Engineer: The site on this Enterobacteriaceae tail fiber assembly protein is mostly helical, with aromatic and aliphatic side chains lying among charged ones. How does an antibody Fv cover the oily parts without paying too much to strip water from the charges?

The target sequence is: MFKDGAVIKRIYTADEQQQQAESQKAALLSEAESVIQPLERAVRLNMATDEERSRLEAWERYSVLVSRVDPGKS

The starting Fv is: VH: QVQLVQSGAEVKKPGASVKVSCKASGYIFIAYAINWMRQAPGQGLEWMGWIIAILDEEKYADKFQGRVTFTLDTSISTAYMELSRLRSDDTAVYYCARSILAHLNLDYWGQGTLVTVSS VL: DVVMTQSPLSLPVTLGQPASISCRSSQSLVSGFGNTFLHWYLQKPGQSPQLLIYKASNRFSGVPDRFSGSGSGTDFTLKISRVEAEDVGVYYCMQSYQEPYTFGQGTKLEIK

Backbone model:
């Protein structure tokens, strides 16, 4: 009797690929927010260094630009 | 299924230039940095810099400033590293690797491209 | 430049025994928010490096739990609780705190 226990690689449909990309975008935005929130707090409380203020601006710009990505095109 | 696939090995003479490609798949290409490293035969790893499309930014390690240029073609999710005025001590395997800018933990690496510089 | 110093440079280990690799930085790698920008990689023979541990103590996806990282400030340790044959290769620490980002010299782990 022939055994057919080979592992089948999952093939994703176009809809599944779009959903995976949307999940990745959400994860990137969530990670950006986790970096932004403590930096915003430090700036609001006037406890931030110049480096921390510059870093906050860079992360805010990143977050804005990522939010505008169409996950179906990248 | 993040994947970085680099161009093939190159043999160059001193004074020439080399351009290595790194084709990415399985992720949102423009939102991650592509870092470039090299490893001379039998030696350790050396960071050369990074480039990220969404910020339109690149950084070069001071050692390579003026000799290396990073570029991107986002329509084909491909990064390029060009190193000019090659010397014999530029003989190395060149790697691309992906990172999120703030953490710079190089999570996925290309397979490497051997560049040999010989007379 | 931040200098990363690994010890030992050569590490022969008996299969199934623990292994420990040290990495020391020439300055603190801890940010003002408590993040540590120290990462560990394994380069198996003939392969590109692969991420094992990021930010000193976080295992990357798919990395077995026999690998652990610890340390803070300037002194860091990678531990393998029980060395397996597939763990052979060169281990690198890397700092991403300050440009240029730098790697340790590498620790070659071999089964004796």
């Amino acid at each position: 009797m022939f055994k057919d226990g080979a592992v089948i690689k999952r093939i994703y449909t176009a809809d599944e690929q779009q959903q995976q990309a949307e999940s990745q975008k959400a994860a990137l935005l969530s990670e950006a927010e986790s970096v932004i929130q403590p930096l915003e707090r430090a700036v609001r409380l006037n406890m931030a260094t110049d480096e921390e203020r510059s870093r906050l601006e860079a992360w805010e710009r990143y977050s804005v630009l990522v939010s505008r990505v169409d996950p179906g095109k990248s | 299924q993040v994947q970085l696939v680099q161009s093939g090995a190159e043999v160059k003479k001193p004074g020439a230039s080399v351009k290595v490609s790194c084709k990415a798949s399985g992720y949102i290409f423009i939102a991650y940095a592509i870092n470039w490293m090299r490893q001379a035969p039998g030696q350790g790893l050396e960071w050369m810099g990074w480039i990220i499309a969404i910020l339109d930014e690149e950084k070069y390690a001071d050692k390579f400033q003026g000799r290396v240029t990073f570029t991107l073609d986002t329509s084909i999710s491909t990064a390029y590293m060009e190193l000019s005025r090659l010397r014999s001590d530029d003989t190395a395997v060149y790697y691309c690797a992906r990172s999120i800018l703030a953490h710079l933990n190089l999570d996925y690496w290309g397979q490497g491209t051997l560049v040999t510089v010989s007379s | 430049d931040v200098v990363m110093t690994q010890s030992p440079l050569s590490l022969p280990v008996t299969l199934g025994q623990p292994a420990s690799i040290s990495c020391r930085s020439s300055q603190s790698l801890v940010s003002g928010f408590g993040n540590t920008f120290l990462h560990w990689y394994l380069q198996k023979p003939g392969q590109s490096p692969q991420l094992l541990i990021y930010k000193a103590s976080n295992r990357f996806s798919g990395v077995p739990d026999r690998f652990s990282g610890s340390g803070s400030g300037t002194d860091f340790t990678l531990k393998i609780s029980r060395v397996e044959a597939e763990d052979v290769g060169v281990y690198y620490c890397m700092q991403s705190y300050q440009e240029p980002y730098t790697f340790g010299q590498g620790t070659k782990l071999e089964i004796k």

Analyst: We can compare mutants with the reference, meaning the best design so far. All structures and binding effects here come from computation, and only experiments could confirm them. Numbering runs sequentially along each chain, with no antibody scheme, and binder residues carry a VH or VL label.

At the start, VH Ile54 rests against target Tyr62, Leu65 and Val66, while the backbones of VH Ile28 and Ala31 hydrogen-bond to target Gln24 and Tyr62, respectively. VL Phe33 covers target Pro38, Leu39 and Ala42.

Engineer: What do VH p.Ala102Pro and p.Leu104Thr do together in CDR-H3?

Analyst: Predicted binding is essentially unchanged. VH Ala102 touches target Trp59, whereas proline finds no lasting partner, and neither residue at VH 104 engages the target steadily. That alanine contact seems dispensable. The starting design remains the reference.

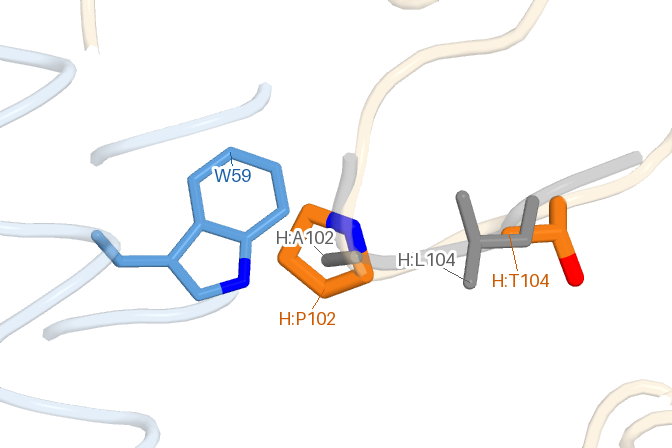
VH p.Ala102Pro and p.Leu104Thr are shown near target Trp59, with old side chains gray, new ones orange and target residues blue. In every panel, a dashed line is a polar contact in that particular model; the text goes by what most predictions agree on, which may be fewer bonds.

Engineer: And VH p.Ile54Tyr, in CDR-H2?

Analyst: This mutant is predicted to bind far more weakly. Isoleucine fits against the hydrophobic patch of target Tyr62, Leu65 and Val66, but the tyrosine cannot be placed with confidence. Its long, rigid ring may be too large there, though the uncertain structure leaves that a guess.

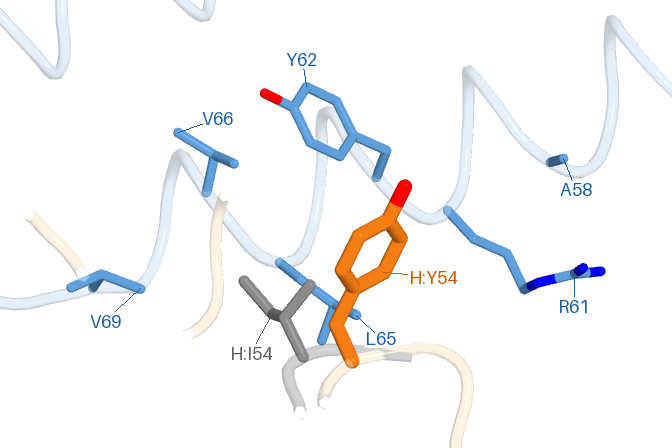
VH p.Ile54Tyr is shown with target Ala58, Arg61, Tyr62, Leu65, Val66 and Val69.

Engineer: What about VH p.Ile30Met, in CDR-H1?

Analyst: It is predicted to be neutral and is not kept. Isoleucine only grazes target Val69 and Ser74, and methionine grazes just Val69. Elsewhere, VL Phe33 loses target Ala42. VH 30 looks too peripheral for this exchange to matter.

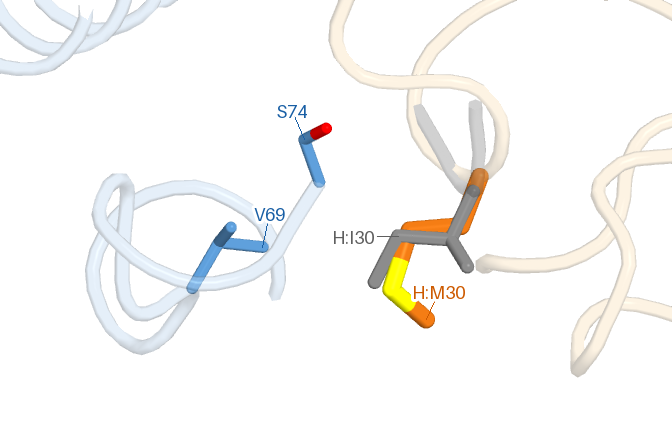
VH p.Ile30Met appears beside target Val69 and Ser74.

Engineer: How does VH p.Ile100Arg fare in CDR-H3?

Analyst: It is expected to enhance affinity greatly, and it becomes the reference. Isoleucine lies against target Leu28 and Glu31, offering the carboxylate only hydrocarbon. Arginine forms a salt bridge with that glutamate, and giving the charge a partner probably explains the gain. VH Ala102 also shifts its contact from target Trp59 to Glu31.

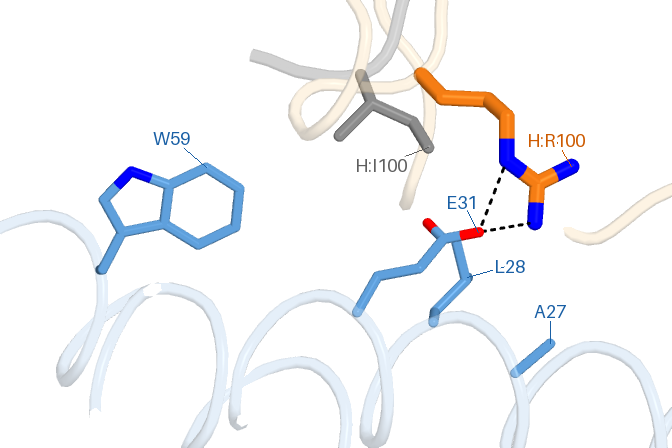
VH p.Ile100Arg is shown with target Ala27, Leu28, Glu31 and Trp59.

Engineer: Next door, what does VH p.Leu101Asp do?

Analyst: Predicted binding is sharply reduced. Leucine spans target Trp59 and Tyr62, while aspartate reaches only Trp59. A short, charged side chain is probably costly to dehydrate against aromatic rings. An added contact between VH Leu55 and target Arg61 does not compensate.

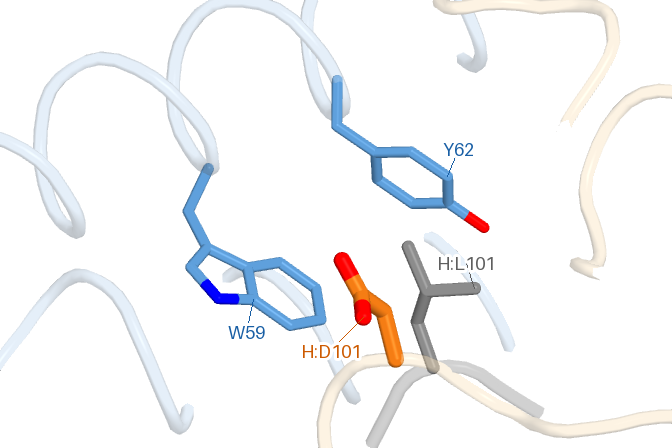
VH p.Leu101Asp appears with target Trp59 and Tyr62.

Engineer: And VL p.Ser31Asp, in CDR-L1?

Analyst: The mutant is predicted to bind more tightly. Serine has no stable contact with the target, whereas aspartate makes a salt bridge to target Arg55. Complementary charge appears to put an idle position to work. The reference now carries VL Asp31 along with VH Arg100.

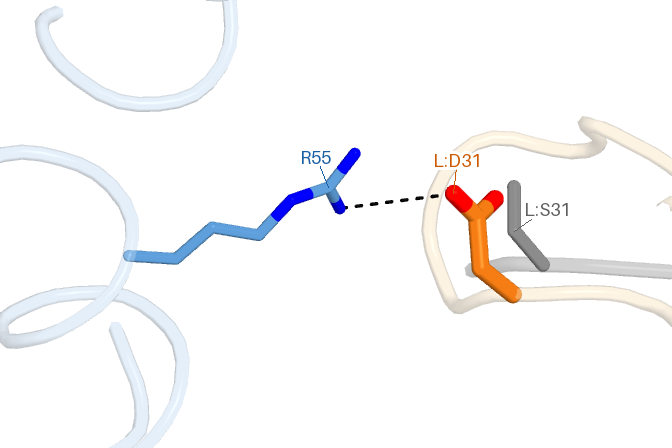
VL p.Ser31Asp is shown beside target Arg55.

Engineer: What happens with VH p.Ile52Leu in CDR-H2 plus VH p.Ser99Gln in CDR-H3?

Analyst: The modelled interface improves, and both mutations join the reference. VH Ile52 only brushes target Tyr62, and the leucine has no steady contact, nor does either residue at VH 99. Elsewhere, target Gln24 gains a hydrogen bond to the VH Gly26 backbone and loses contact with VH Tyr32. The loops may settle differently, but the contacts give no clear explanation, and neither mutation can be credited alone.

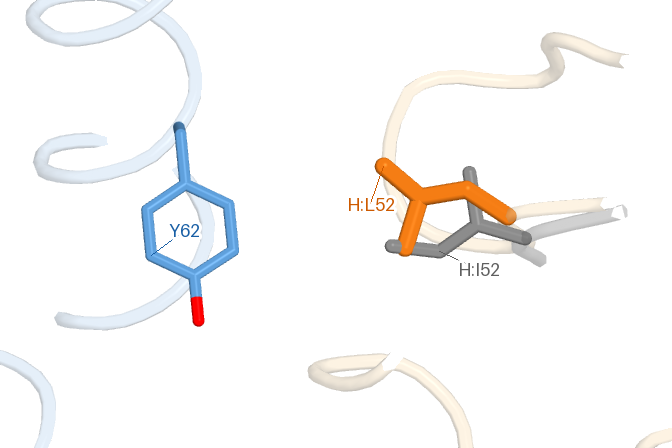
VH p.Ile52Leu is shown near target Tyr62.

Engineer: How about VH p.Ala31Leu, in CDR-H1?

Analyst: It is predicted to be deleterious. Leucine keeps alanine's backbone hydrogen bond to target Tyr62 and adds contact with target Leu28 and Val66. Around it, VH Ile28 trades target Lys25 for Ala21, VH Tyr32 regains target Gln24, and VH Gly26 loses its hydrogen bond. The added packing may not repay that rearrangement.

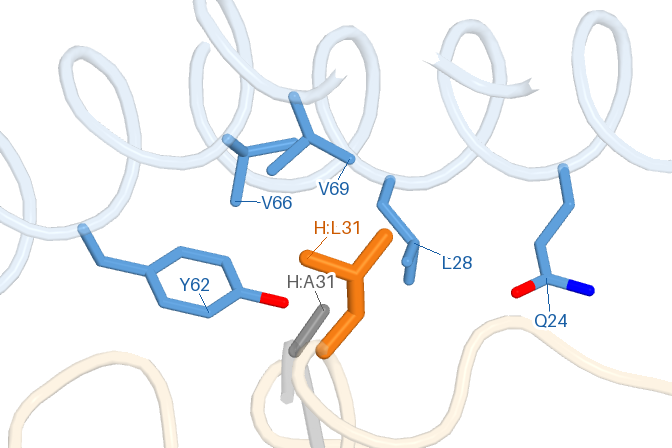
VH p.Ala31Leu appears among target Gln24, Leu28, Tyr62, Val66 and Val69.

Engineer: What does VH p.Leu101Lys do in CDR-H3?

Analyst: Predicted binding stays about the same, so leucine remains. Lysine touches both target Trp59 and Tyr62, as leucine does, while target Gln24 exchanges its bond to VH Gly26 for contact with VH Tyr32. Unlike aspartate, lysine has a long hydrocarbon stem and a charge compatible with aromatic faces, which may explain the tolerance.

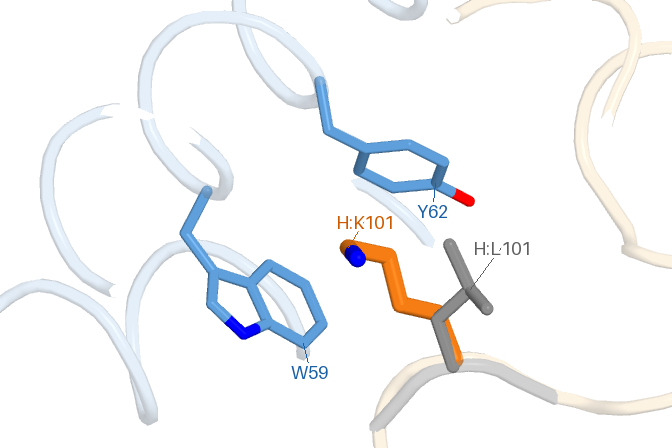
VH p.Leu101Lys is shown with target Trp59 and Tyr62.

Engineer: And VH p.Ala31Trp?

Analyst: This is expected to reduce affinity. Tryptophan retains the backbone bond to target Tyr62 and spreads across target Gln24, Lys25, Leu28, Val66 and Val69. However, VH Gly26 and Ile28 both lose their backbone bonds to target Gln24, and the isoleucine's packing moves from that glutamine to target Ala21. The indole seems to gain surface at its neighbours' expense.

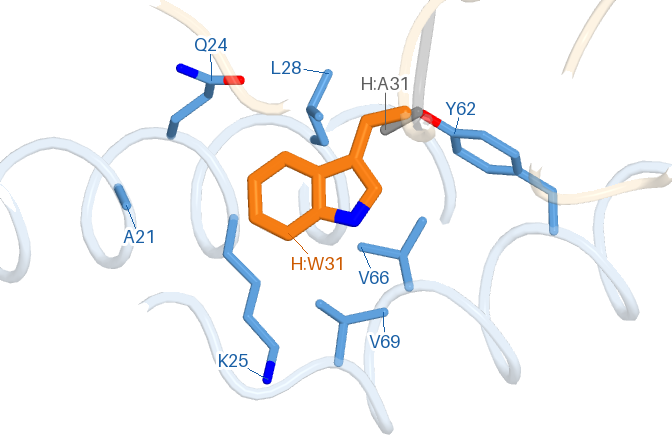
VH p.Ala31Trp appears among target Ala21, Gln24, Lys25, Leu28, Tyr62, Val66 and Val69.

Engineer: In the same loop, what about VH p.Ala33Ser?

Analyst: The mutation is predicted to be neutral and is not carried forward. Neither alanine nor serine makes a persistent contact with the target, so the added hydroxyl apparently has nothing to work with.

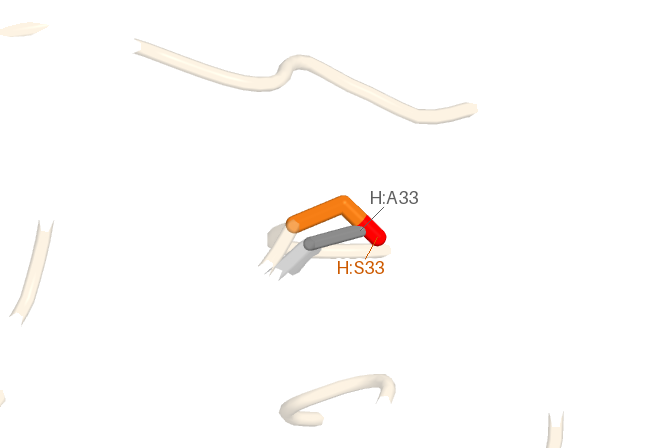
VH p.Ala33Ser is shown with no target residue close enough to draw.

Engineer: What if VH p.Tyr32Val in CDR-H1 comes with VL p.Phe33Asn in CDR-L1?

Analyst: The modelled interface deteriorates severely. VH Tyr32 leans on target Leu28, which valine scarcely reaches. VL Phe33 covers target Pro38, Leu39 and Glu52, while asparagine retains only Pro38. The salt bridge from VL Asp31 to target Arg55 disappears too. Lost aromatic packing and lost charge pairing plausibly both contribute, but the cost cannot be divided between the mutations.

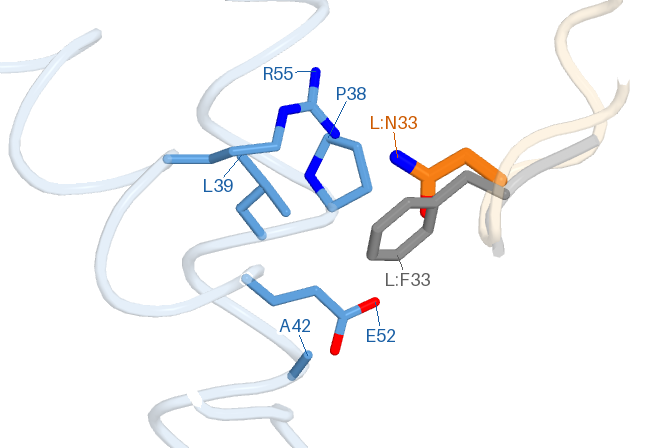
VL p.Phe33Asn is shown with target Pro38, Leu39, Ala42, Glu52 and Arg55.

Engineer: How does VH p.Ala102Ser compare in CDR-H3?

Analyst: Predicted binding is effectively unchanged, and alanine stays. Serine preserves the contact with target Glu31 and adds a hydrogen bond to it. That bond may merely replace those both groups would otherwise make with water.

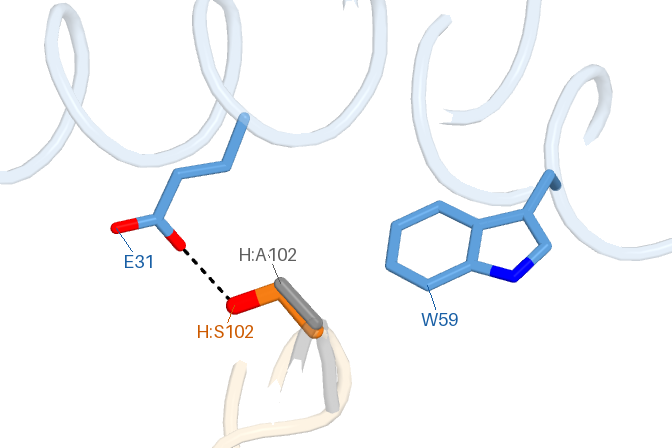
VH p.Ala102Ser appears beside target Glu31 and Trp59.

Engineer: And VH p.Ala31Phe?

Analyst: It is predicted to bind about as tightly as the reference, which keeps alanine. Phenylalanine holds the backbone bond to target Tyr62 and adds contact with target Lys25, Leu28, Val66 and Val69. Its neighbours rearrange as they do with leucine, including loss of the VH Gly26 bond. Size alone therefore cannot explain this position. Perhaps this ring repays the disturbance better than leucine while sparing the VH Ile28 bond that tryptophan breaks.

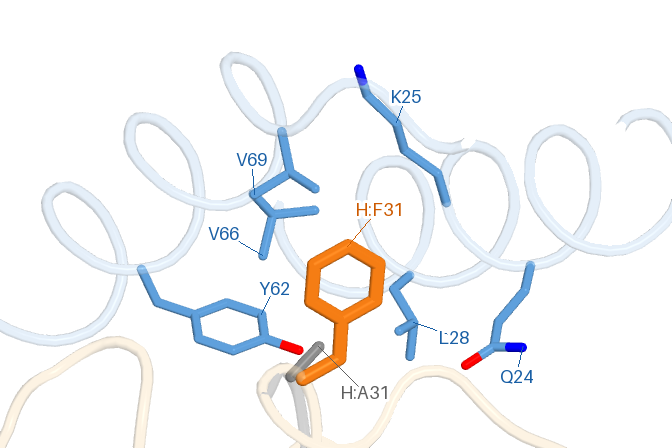
VH p.Ala31Phe appears among target Gln24, Lys25, Leu28, Tyr62, Val66 and Val69.

Engineer: What does VH p.Leu55Tyr do in CDR-H2?

Analyst: Predicted binding is reduced. Leucine lies against target Arg61 and Tyr62, with its backbone hydrogen-bonded to that arginine. Tyrosine loses this bond but keeps the packing, reaches target Leu65 and bonds to the backbone of target Ala58. VH His103 also gains a hydrogen bond to target Glu31. These contacts do not readily explain the decline.

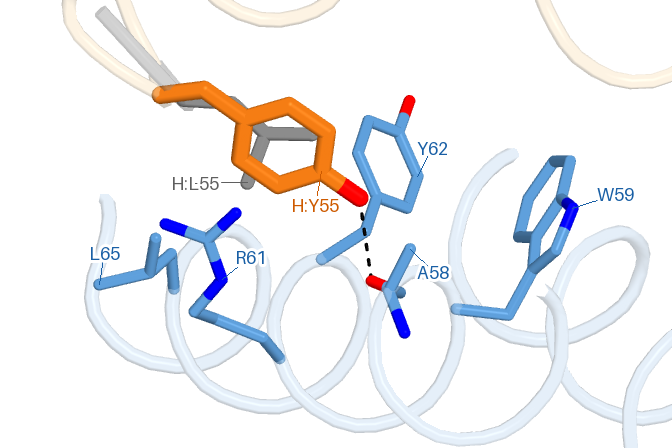
VH p.Leu55Tyr is shown with target Ala58, Trp59, Arg61, Tyr62 and Leu65.

Engineer: How about VL p.Gly32Tyr, in CDR-L1?

Analyst: The mutant is predicted to bind more weakly. Tyrosine, like glycine, only skims target Glu52. Meanwhile VL Phe33 loses that glutamate, and VH Gly26 loses its bond to target Gln24. Glycine may permit a loop shape that positions the neighbouring phenylalanine.

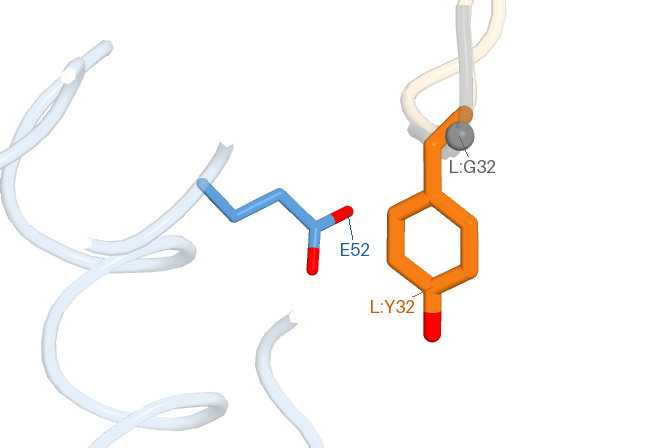
VL p.Gly32Tyr appears near target Glu52.

Engineer: And VH p.Leu55Met?

Analyst: It is predicted to be neutral, so the reference stands. Methionine keeps leucine's contacts with target Arg61 and Tyr62 and adds target Ala58. It too lacks the backbone bond to the arginine, so that loss alone is unlikely to explain the tyrosine result. A flexible, nonaromatic side chain may simply fit better.

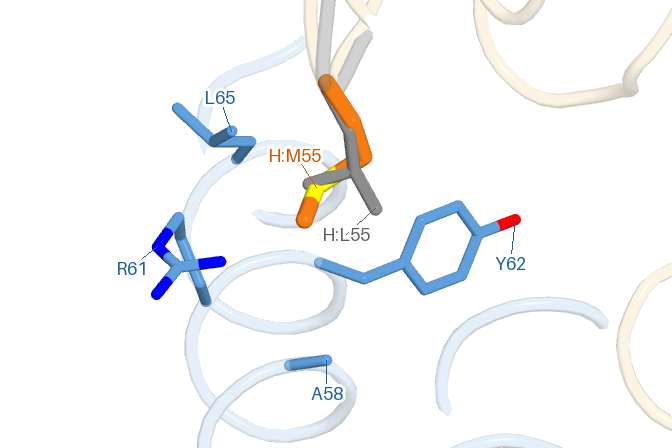
VH p.Leu55Met is shown with target Ala58, Arg61, Tyr62 and Leu65.

Engineer: Which design comes out best overall?

Analyst: The one carrying VH p.Ile52Leu, p.Ser99Gln and p.Ile100Arg with VL p.Ser31Asp. It is predicted to bind far more tightly than the start, and its interface is modelled with confidence.

Its sequence is: VH: QVQLVQSGAEVKKPGASVKVSCKASGYIFIAYAINWMRQAPGQGLEWMGWILAILDEEKYADKFQGRVTFTLDTSISTAYMELSRLRSDDTAVYYCARQRLAHLNLDYWGQGTLVTVSS VL: DVVMTQSPLSLPVTLGQPASISCRSSQSLVDGFGNTFLHWYLQKPGQSPQLLIYKASNRFSGVPDRFSGSGSGTDFTLKISRVEAEDVGVYYCMQSYQEPYTFGQGTKLEIK

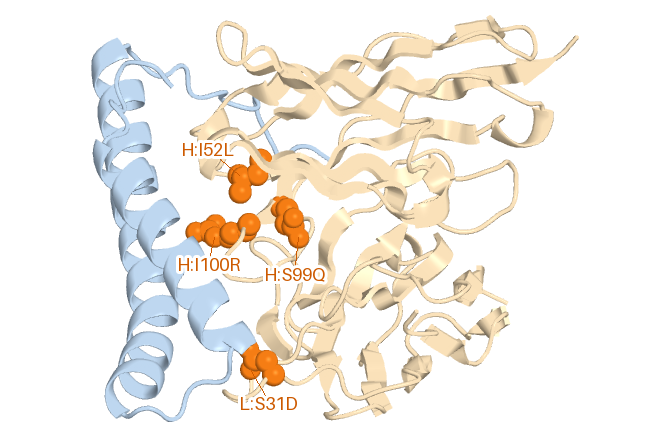
The whole complex shows the target in pale blue and the binder in pale orange, with side chains that differ from the start as orange spheres.

Engineer: So what does this target want from a binder?

Analyst: The predictions favor complementary charges around a hydrophobic centre. Arginine at VH 100 pairs with target Glu31 and gives the largest predicted gain, while aspartate at VL 31 pairs with target Arg55. Around target Trp59 and Tyr62, they favor isoleucine at VH 54, leucine or methionine at VH 55, and a side chain with hydrocarbon reach, leucine or lysine, at VH 101.

They also favor keeping the aromatic pair of VH Tyr32, on target Leu28, and VL Phe33, on target Pro38 and Leu39. VH Leu52 and Gln99 are likewise supported only as a pair. The CDR-H1 backbone supplies hydrogen bonds to target Gln24 and Tyr62, and alanine suffices at VH 31.

The predictions argue most strongly against tyrosine at VH 54, aspartate at VH 101 and removing that aromatic pair. They also disfavor tyrosine at VH 55 or VL 32, and leucine or tryptophan at VH 31. Extra contacts alone do not ensure better predicted binding, so judge each side chain by what it faces and what its neighbours lose.